User: I'd like to understand a nanobody modelled against a DUF3969 family protein from [Ruminococcus] lactaris. Numbering simply runs along each chain.
Target sequence: MKTSNKKVNEKIILLSIIGSLDAIKEEAVSIDEIEKFLFSPHIYHKLKQKGYSGDILQIIEEGCELEDIFSLLPDKFDGVIDNMRRKSLLLLKNYEEYNHFFWLDE
Starting nanobody: QVQLVETGGGLVQAGGSLRLSCATSGFSLRRGGQGWYRQAPGKERELVASISWIGDPEYADSVKGRFTISRDNAKNTISLEMNSLKPDDTAVYYCNIELRVLPGEENWGQGTQVTVSS

Folding the sequences together gives this model.
Amino acid sequence: MKTSNKKVNEKIILLSIIGSLDAIKEEAVSIDEIEKFLFSPHIYHKLKQKGYSGDILQIIEEGCELEDIFSLLPDKFDGVIDNMRRKSLLLLKNYEEYNHFFWLDE
Amino acid sequence: QVQLVETGGGLVQAGGSLRLSCATSGFSLRRGGQGWYRQAPGKERELVASISWIGDPEYADSVKGRFTISRDNAKNTISLEMNSLKPDDTAVYYCNIELRVLPGEENWGQGTQVTVSS
């Protein structure tokens, strides 16, 4: 996250969560790969220290458990993915239209 | 199927110590939280201690400073170190998996009896 606008960063994080969940469900990426850059304790703690939304932090926390669900409760895995995706989409609707390109411009 | 096996209970004199262990059969928890609960005769099951990868361990007020929960990821176990035991600590102790993404999923084993004689 290279922008100082926390709300813009939160919107980008939500889009990344939704894309990652879809990619996991369609087996386009592994859970292990997504745990390296998004669903990890390191990401959670960094975002918490920076004062990011508690709702986003909760979804990151849930994401850290996806491999456990896949291993322990595979019959519930798709439902967990769908619920996390739906929560992320509902949160996303509360964010203002993105009209900057500076995360790539710099 | 998730199976939890509690061990380490027994009879101990007041002031003594016990170490309980909880192992998960046939799988390894990577990020899921775990907790210890207890149920004394005629009482409801209560949380004693919990641990997760996100924050510090949490304890019931009645056991703070006397009990320590720890996780050993290499052995796929959690432990409850119980010191300065009191007769009021007498109960069946259970471990459980604490999943934020699926709260309320119940996976209780048979538990392990702890009896503290005065």
How does the starting design sit?

Model: All three binding loops touch a largely helical face of the target. In CDR1, Arg30 forms salt bridges with the target's Asp32 and Glu35, while backbone hydrogen bonds reach its Asp68. In CDR2, Trp53 and Ile54 lie against its Pro41, Tyr44 and Glu61. In CDR3, Val101 and Leu102 cover a greasy patch around its Ile69 and Val80, Arg100 pairs with its Glu61, and Glu105 with its Lys76. The structures and binding effects discussed here are all computed, not measured: plausible, but only predictions.

User: That design is the reference, then. What's the likely effect of R100Y + L102E? Arg100 has its salt bridge to the target's Glu61 and a backbone hydrogen bond to Glu65; Leu102 packs against Ile69, Lys76 and Val80.

Model: Likely a loss in predicted binding, so the reference stays. The model gives no trustworthy placement for either new residue, so their contacts can't be read. One plausible reason is that Glu102 would put a charge where a greasy side chain had been.

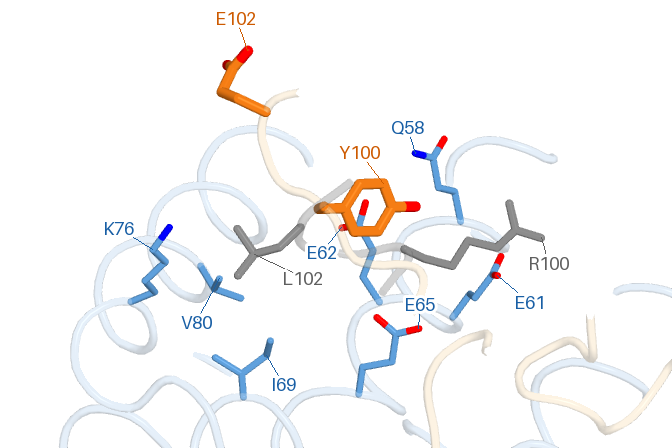
R100Y and L102E laid onto the earlier design's pose, with old side chains gray, new ones orange and target residues blue, including Glu61, Glu65, Ile69 and Val80. Here and below, any dashes link polar atoms that lie close in one sampled model; the text goes by what most predictions agree on, which may be fewer bonds.

User: How would binding to the target shift if the binder took on R31G + V101L + N107F? Arg31 packs on the target's Pro41 and Cys64, with a backbone bond to Asp68. Val101 lies among Glu62, Ile69, Val80 and Met84. Asn107 has no steady contact.

Model: It would probably strengthen greatly, and this becomes the reference. Gly31 keeps the backbone bond to the target's Asp68 and gains one with Cys64. Leu101 holds the same contacts as Val101, and Phe107 now packs on Leu72 and Leu73. That added greasy cover may help, but the mutations came together, so credit is shared.

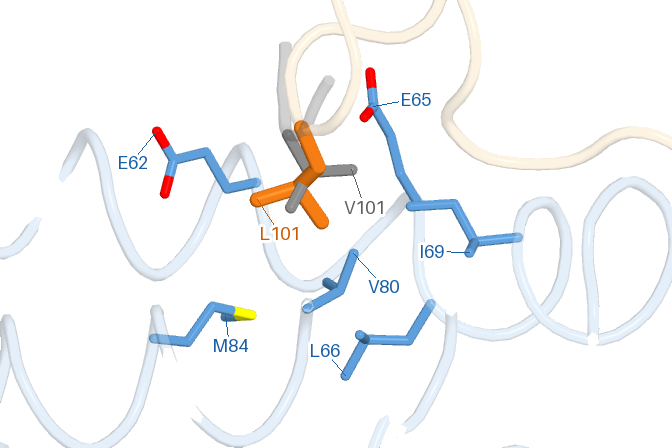
V101L beside the target's Glu62, Ile69, Val80 and Met84.

User: Can I54V + L99F + R100L be regarded as beneficial for engagement of the target? Ile54 packs on its Pro41, Tyr44 and Glu61 and makes a backbone bond to His45; Leu99 touches Glu65 and Leu72; Arg100 still pairs with Glu61.

Model: No, it looks inconsequential in the predictions, and the reference stands. Val54 keeps its packing and Phe99 spreads onto the target's Ile69 and Leu73. Leu100 gives up the salt bridge but keeps the backbone bond to Glu65. Gly31 loses its backbone bonds to Cys64 and Asp68, so gains and losses may cancel.

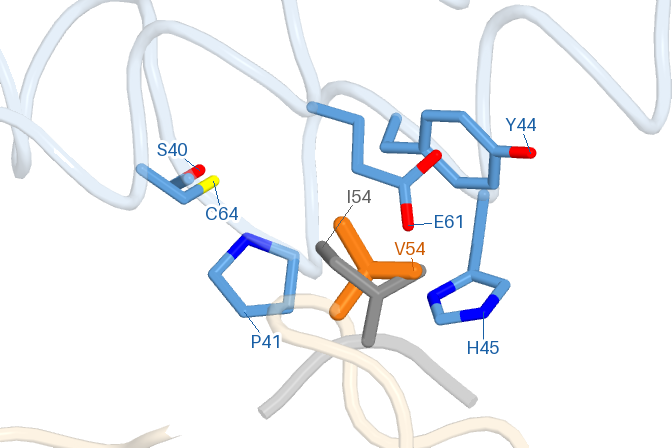
I54V near the target's Pro41, Tyr44, His45 and Glu61.

User: Would the G32A + W53A + L99F variant be a stronger or a weaker candidate for binding the target? Gly32 makes a backbone bond to its Asp68, Trp53 packs on Pro41 and Cys64, and Leu99 on Glu65 and Leu72.

Model: Stronger, the model suggests, and it becomes the reference. Ala32 keeps the backbone bond. Ala53 has only faint contact, so the large Trp53 seems dispensable in this combination. Phe99 now packs on the target's Glu65, Asp68, Ile69 and Leu73; its broad aromatic ring may suit that mixed surface.

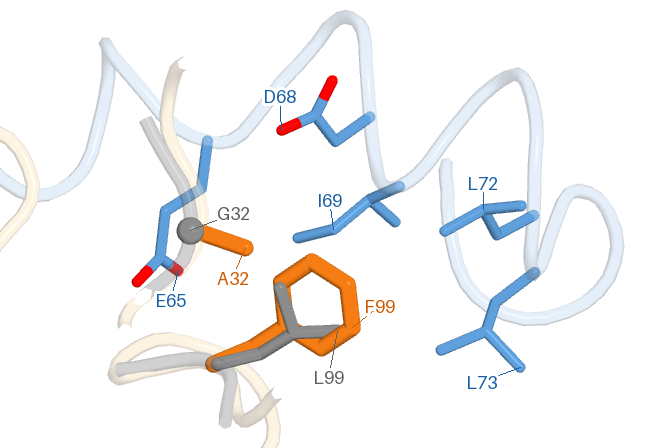
L99F and G32A beside the target's Glu65, Asp68, Ile69 and Leu73.

User: Is the S28D + R30K + R100L variant an improvement over the reference? Ser28 only grazes the target's Glu67 and Asp68, Arg30 pairs with Asp32 and Glu35, and Arg100 with Glu61.

Model: No, it's predicted to be on par, so nothing carries over. Asp28 still only grazes the surface. Lys30 keeps the salt bridge to the target's Asp32 but not Glu35, and Leu100 swaps its charge pairing for packing on Glu61 and Glu65. Packing may make up for the lost charge there.

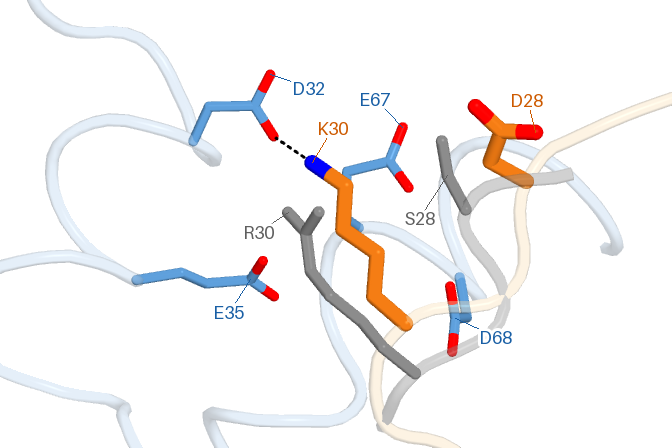
R30K and S28D near the target's Asp32, Glu35, Glu67 and Asp68.

User: How would you describe the impact of G33S + I54F + L102G on binding? Gly33 lightly touches the target's Glu65, Ile54 sits on Pro41, Tyr44 and Glu61, and Leu102 on Ile69, Lys76 and Val80.

Model: Strongly negative, most likely, going by the predictions; the reference stays. Phe54 trades Glu61 for Cys64, Ser33 and Gly102 have no steady contact, and Glu105 loses its salt bridge to the target's Lys76. Glycine has no side chain to cover the greasy patch, which may explain part of the drop.

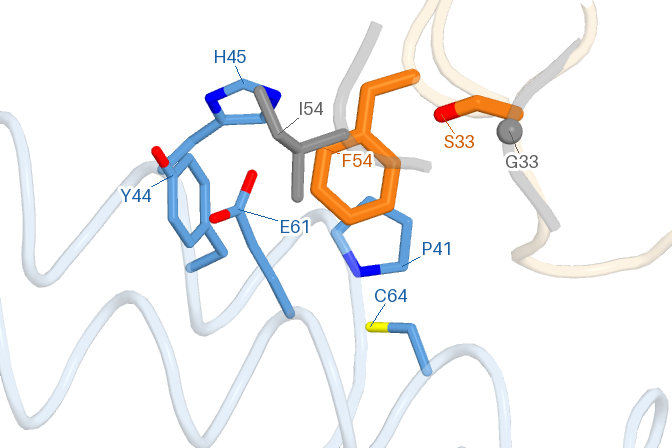
I54F and G33S around the target's Pro41, Tyr44, Glu61 and Cys64.

User: What's the likely effect of G31P + L101F? Gly31 makes a backbone bond to the target's Asp68. Leu101 packs on Glu62, Ile69, Val80 and Met84, with a backbone bond to Glu65.

Model: Likely a loss in predicted binding, and the reference holds. Pro31 drops its backbone bond. Phe101 drops its own too and shifts to the target's Gln58, Glu61 and Glu62, away from the greasy patch. Phenylalanine may simply be too bulky for Leu101's place.

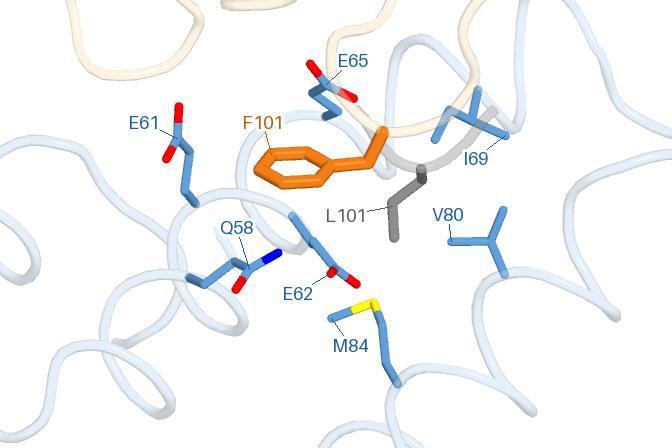
L101F near the target's Gln58, Glu62, Ile69, Val80 and Met84.

User: How would binding shift with R30V + E98R + F99W? Arg30 pairs with the target's Asp32 and Glu35, Glu98 grazes Glu65, and Phe99 packs on Glu65, Asp68, Ile69 and Leu73.

Model: It would likely weaken, by the model's reckoning, so the reference is unchanged. Trp99 keeps all of Phe99's contacts and adds Leu72, but Val30 loses both salt bridges and Arg98 has no steady contact. The contacts don't show which mutation matters most.

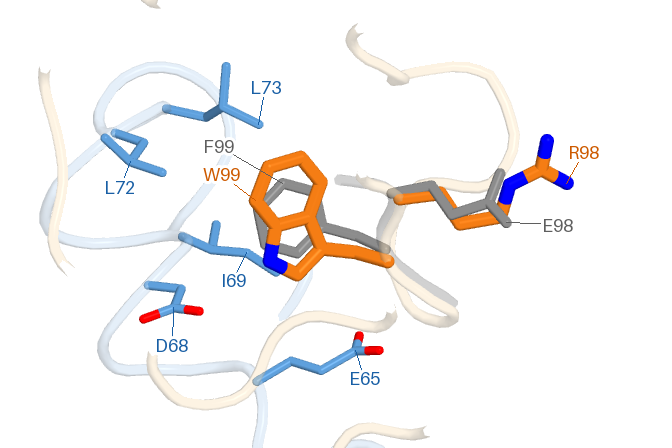
F99W and E98R near the target's Glu65, Asp68, Ile69 and Leu73.

User: Can L29S + R30G + R100K be regarded as beneficial? Leu29 packs on the target's Asp68; Arg30 and Arg100 have the salt bridges already described.

Model: No, it's predicted to be inconsequential, and the reference remains. Ser29 only grazes Asp68, Gly30 touches nothing steadily, and Lys100 packs on the target's Glu61 without a recorded salt bridge, though its backbone bond to Glu65 survives. In this combination, those charge pairings appear expendable.

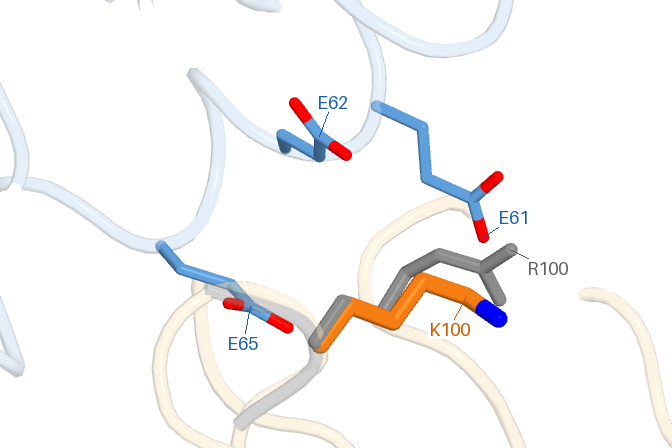
R100K beside the target's Glu61, Glu62 and Glu65.

User: Would the D56T + F107Y variant be a stronger or a weaker candidate? Asp56 has no steady contact, while Phe107 packs on the target's Leu73.

Model: Neither; it's predicted to be equivalent, and the reference stays. Thr56 is equally idle. Tyr107 makes only light contact with Leu72 and Leu73, while Glu105 gains packing on the target's Lys76. Tyrosine is still aromatic, which may be why the swap is tolerated.

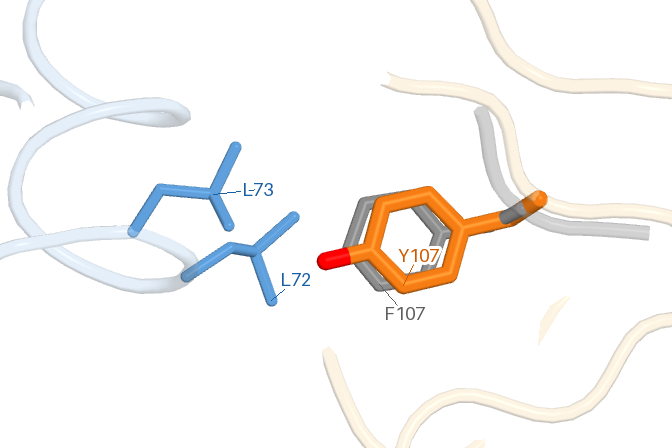
F107Y beside the target's Leu72 and Leu73.

User: Is the S52I + L101V variant an improvement over the reference? Ser52 brushes the target's Glu61, and Leu101 fills the patch by Ile69, Val80 and Met84.

Model: No, it's on par in the predictions and isn't adopted. Ile52 still just brushes Glu61. Val101 lets go of Ile69 and Met84 but keeps Glu62, Val80 and the backbone bond to Glu65. Both side chains are greasy and modest in size, so the patch may accept either.

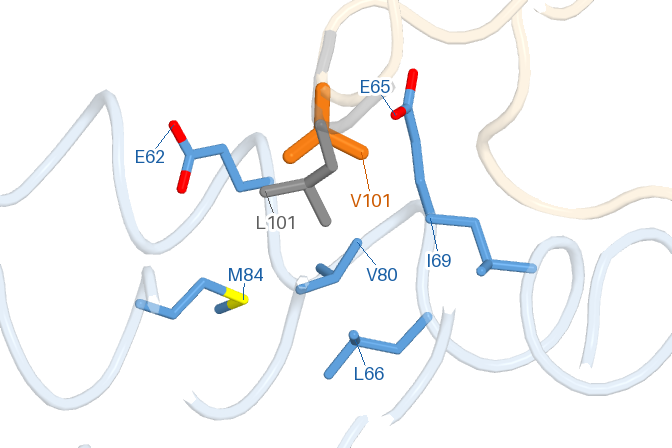
L101V near the target's Glu62, Ile69, Val80 and Met84.

User: How would you describe the impact of G31R + F99H? Gly31 has its backbone bond to the target's Asp68, and Phe99 spans Glu65, Asp68, Ile69 and Leu73.

Model: Strongly negative, most likely, on these predictions; the reference stays. That's despite Arg31 adding a salt bridge to the target's Glu35 and His99 a hydrogen bond to Glu65. His99 loses Leu73, and Leu101 loses Ile69 and its backbone bond. Polar histidine may be a poor substitute for phenylalanine here.

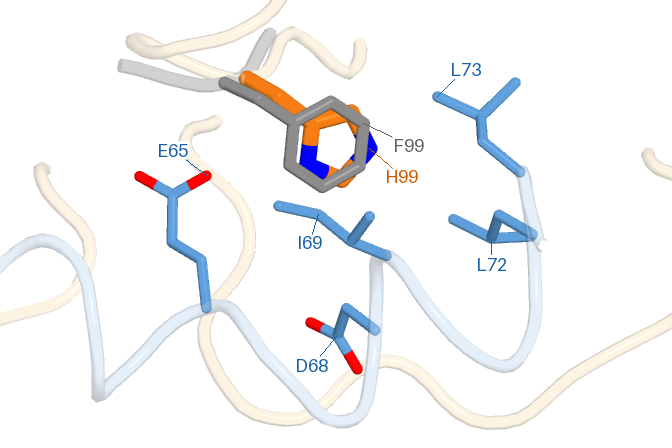
F99H beside the target's Glu65, Asp68, Ile69 and Leu73.

User: What's the likely effect of I54L + L101R? Ile54 packs on the target's Pro41, Tyr44 and Glu61; Leu101 is in its usual patch.

Model: Likely a large loss in predicted binding, so the reference is kept. Leu54 retains the same packing. Arg101 gains a salt bridge to Glu62 and a hydrogen bond to Asn83, but loses Ile69 and Met84 and comes near the target's Lys87, a like charge. A charged side chain probably fits poorly in this greasy spot.

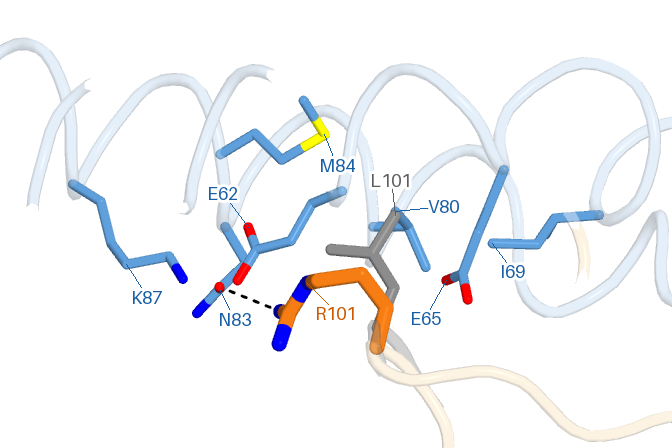
L101R among the target's Glu62, Val80, Asn83 and Lys87.

User: How would binding shift with S52T + E106Q? Ser52 brushes the target's Glu61, and Glu106 has no steady contact.

Model: It would probably strengthen, according to the model, and this pair becomes the reference. Yet Thr52 still only brushes Glu61 and Gln106 touches nothing steadily. The one recorded gain is Phe27 packing on the target's Asp68, so the contacts don't really explain the result.

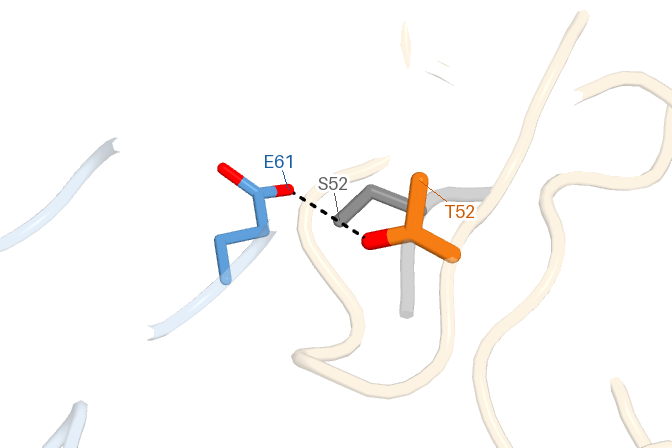
S52T beside the target's Glu61.

User: Can I54S + F99H be regarded as beneficial? Ile54 packs on the target's Pro41, Tyr44 and Glu61, with a backbone bond to His45; Phe99 spans Glu65, Asp68, Ile69 and Leu73.

Model: No, it's predicted to be highly detrimental, and the reference stays. Neither new residue is placed reliably, so there are no contacts to interpret. Both mutations replace greasy side chains with polar ones, a likely though unproven cause.

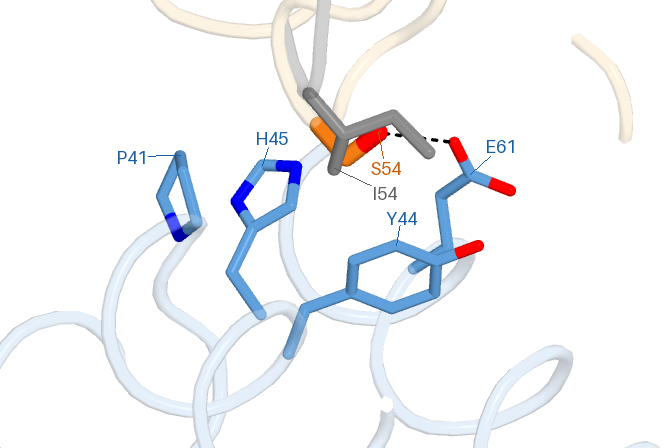
I54S near the target's Pro41, Tyr44, His45 and Glu61.

User: Would the G31S + A32Y + F99Y variant be a stronger or a weaker candidate? Gly31 and Ala32 both make backbone bonds to the target's Asp68, and Phe99 is as before.

Model: Weaker, by prediction, so the reference holds. Ser31 keeps its backbone bond and packs on Cys64, but Tyr32 only grazes Asp68. Tyr99 gains a hydrogen bond to Asp68 and touches Leu72 in place of Leu73. Tyr32's extra bulk may cost more than it returns, though the three can't be separated.

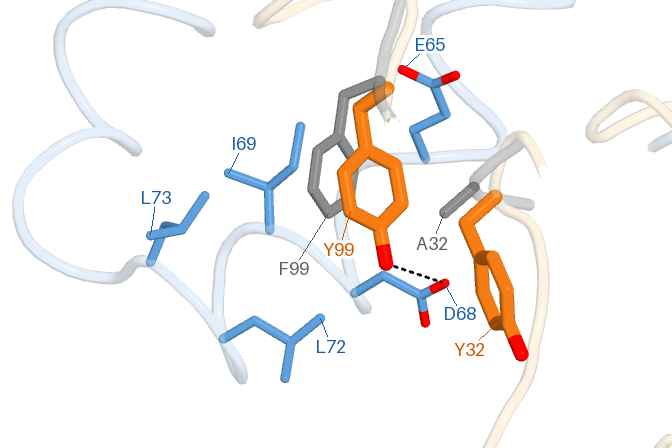
F99Y and A32Y near the target's Glu65, Asp68, Ile69 and Leu72.

User: Is the I54V + D56R variant an improvement over the reference? Ile54 has its packing and backbone bond to the target's His45; Asp56 has no steady contact.

Model: Yes, a predicted improvement, and it becomes the reference. Val54 reproduces every contact of Ile54, while Arg56 forms a new salt bridge with the target's Glu61 and Thr52 now packs there too. The attraction of opposite charges is a likely contributor, though the two mutations weren't separated.

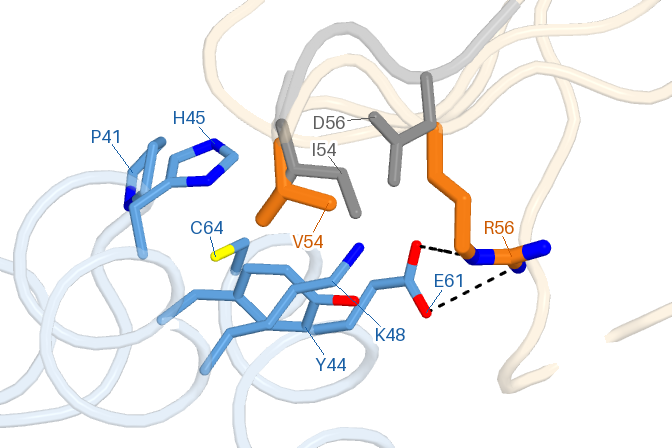
I54V and D56R near the target's Pro41, Tyr44, His45 and Glu61.

User: How would you describe the impact of E98K + F99L? Glu98 grazes the target's Glu65, and Phe99 covers Glu65, Asp68, Ile69 and Leu73.

Model: Strongly negative, most likely, in the predictions; the reference stays. Lys98 still only grazes Glu65. Leu99 keeps Glu65 and Ile69 but loses Asp68 and Leu73, even as Arg30 gains a salt bridge to the target's Glu67. Losing the wide aromatic ring may be part of the cause.

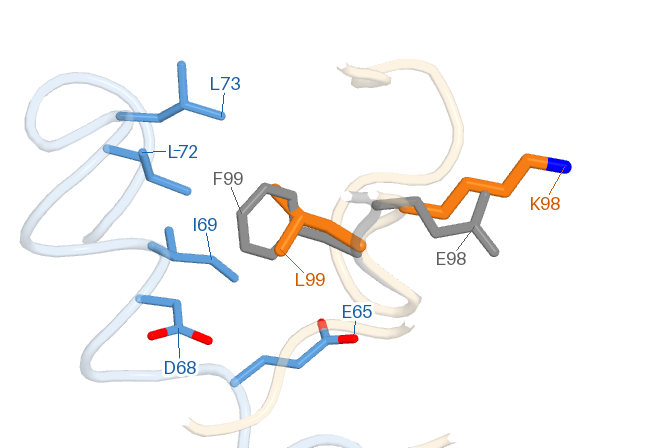
F99L and E98K near the target's Glu65, Asp68, Ile69 and Leu73.

User: What's the likely effect of L29I + R100L? Leu29 packs on the target's Asp68, and Arg100 has a salt bridge to Glu61 and a backbone bond to Glu65.

Model: Likely a gain in predicted binding, and it becomes the reference. Ile29 only grazes Asp68. Leu100 keeps the backbone bond and packs on the target's Glu61, Glu62 and Glu65. With Arg56 already paired to Glu61, a second positive charge may be unnecessary, but the credit is shared.

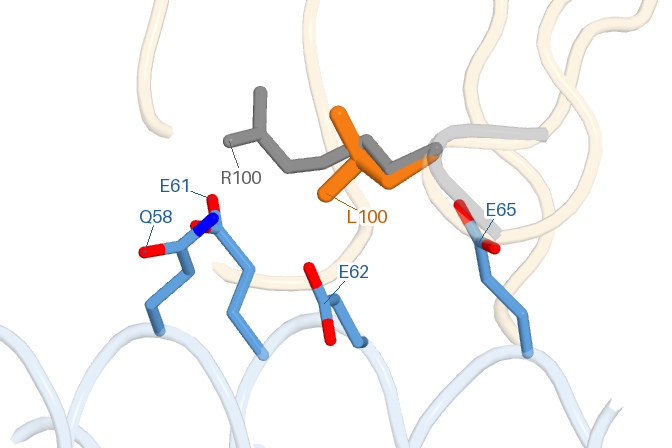
R100L beside the target's Gln58, Glu61, Glu62 and Glu65.

User: Which design comes out best overall, and what does this target want from a binder?

Model: That last variant is the overall best, predicted to bind far better than the start, though whether it really binds is unknown.
Best design: QVQLVETGGGLVQAGGSLRLSCATSGFSIRGAGQGWYRQAPGKERELVASITAVGRPEYADSVKGRFTISRDNAKNTISLEMNSLKPDDTAVYYCNIEFLLLPGEQFWGQGTQVTVSS

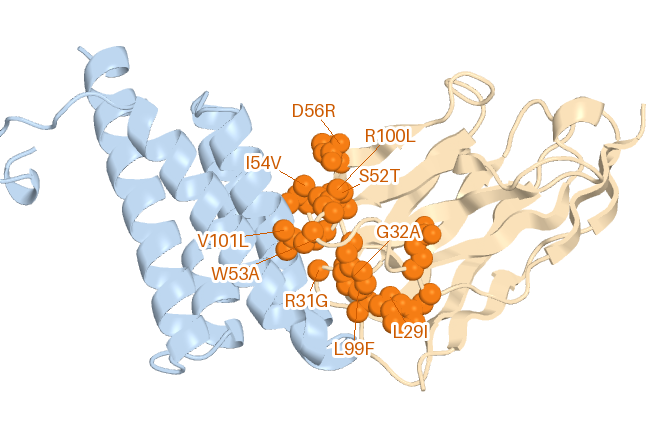
The whole modelled complex, with the target pale blue, the nanobody pale orange and the side chains changed from the start shown as orange spheres.

The predictions favor a greasy CDR3 core. Position 101 wants a mid-sized aliphatic side chain: leucine and valine both serve, while variants with phenylalanine or arginine fare worse. Leu102 is best kept, since both variants that replace it lose ground. Position 99 favors phenylalanine; combinations carrying tryptophan, tyrosine, histidine or leucine there all fall behind the reference. An aromatic at 107 suits the target's Leu72 and Leu73.

In CDR2, valine or isoleucine at 54 fits beside the target's Pro41 and Tyr44, while Arg56 offers a charge partner for Glu61. In CDR1, small residues at 31 and 32 preserve the backbone bonds to Asp68; bulkier choices came only in losing combinations. Charge is negotiable at 30 and 100, where uncharged replacements sometimes cost nothing.

What to avoid is polar or charged side chains in the greasy patch, and bulk where a small residue fits. Because most mutations arrived together, treat these as leanings rather than rules.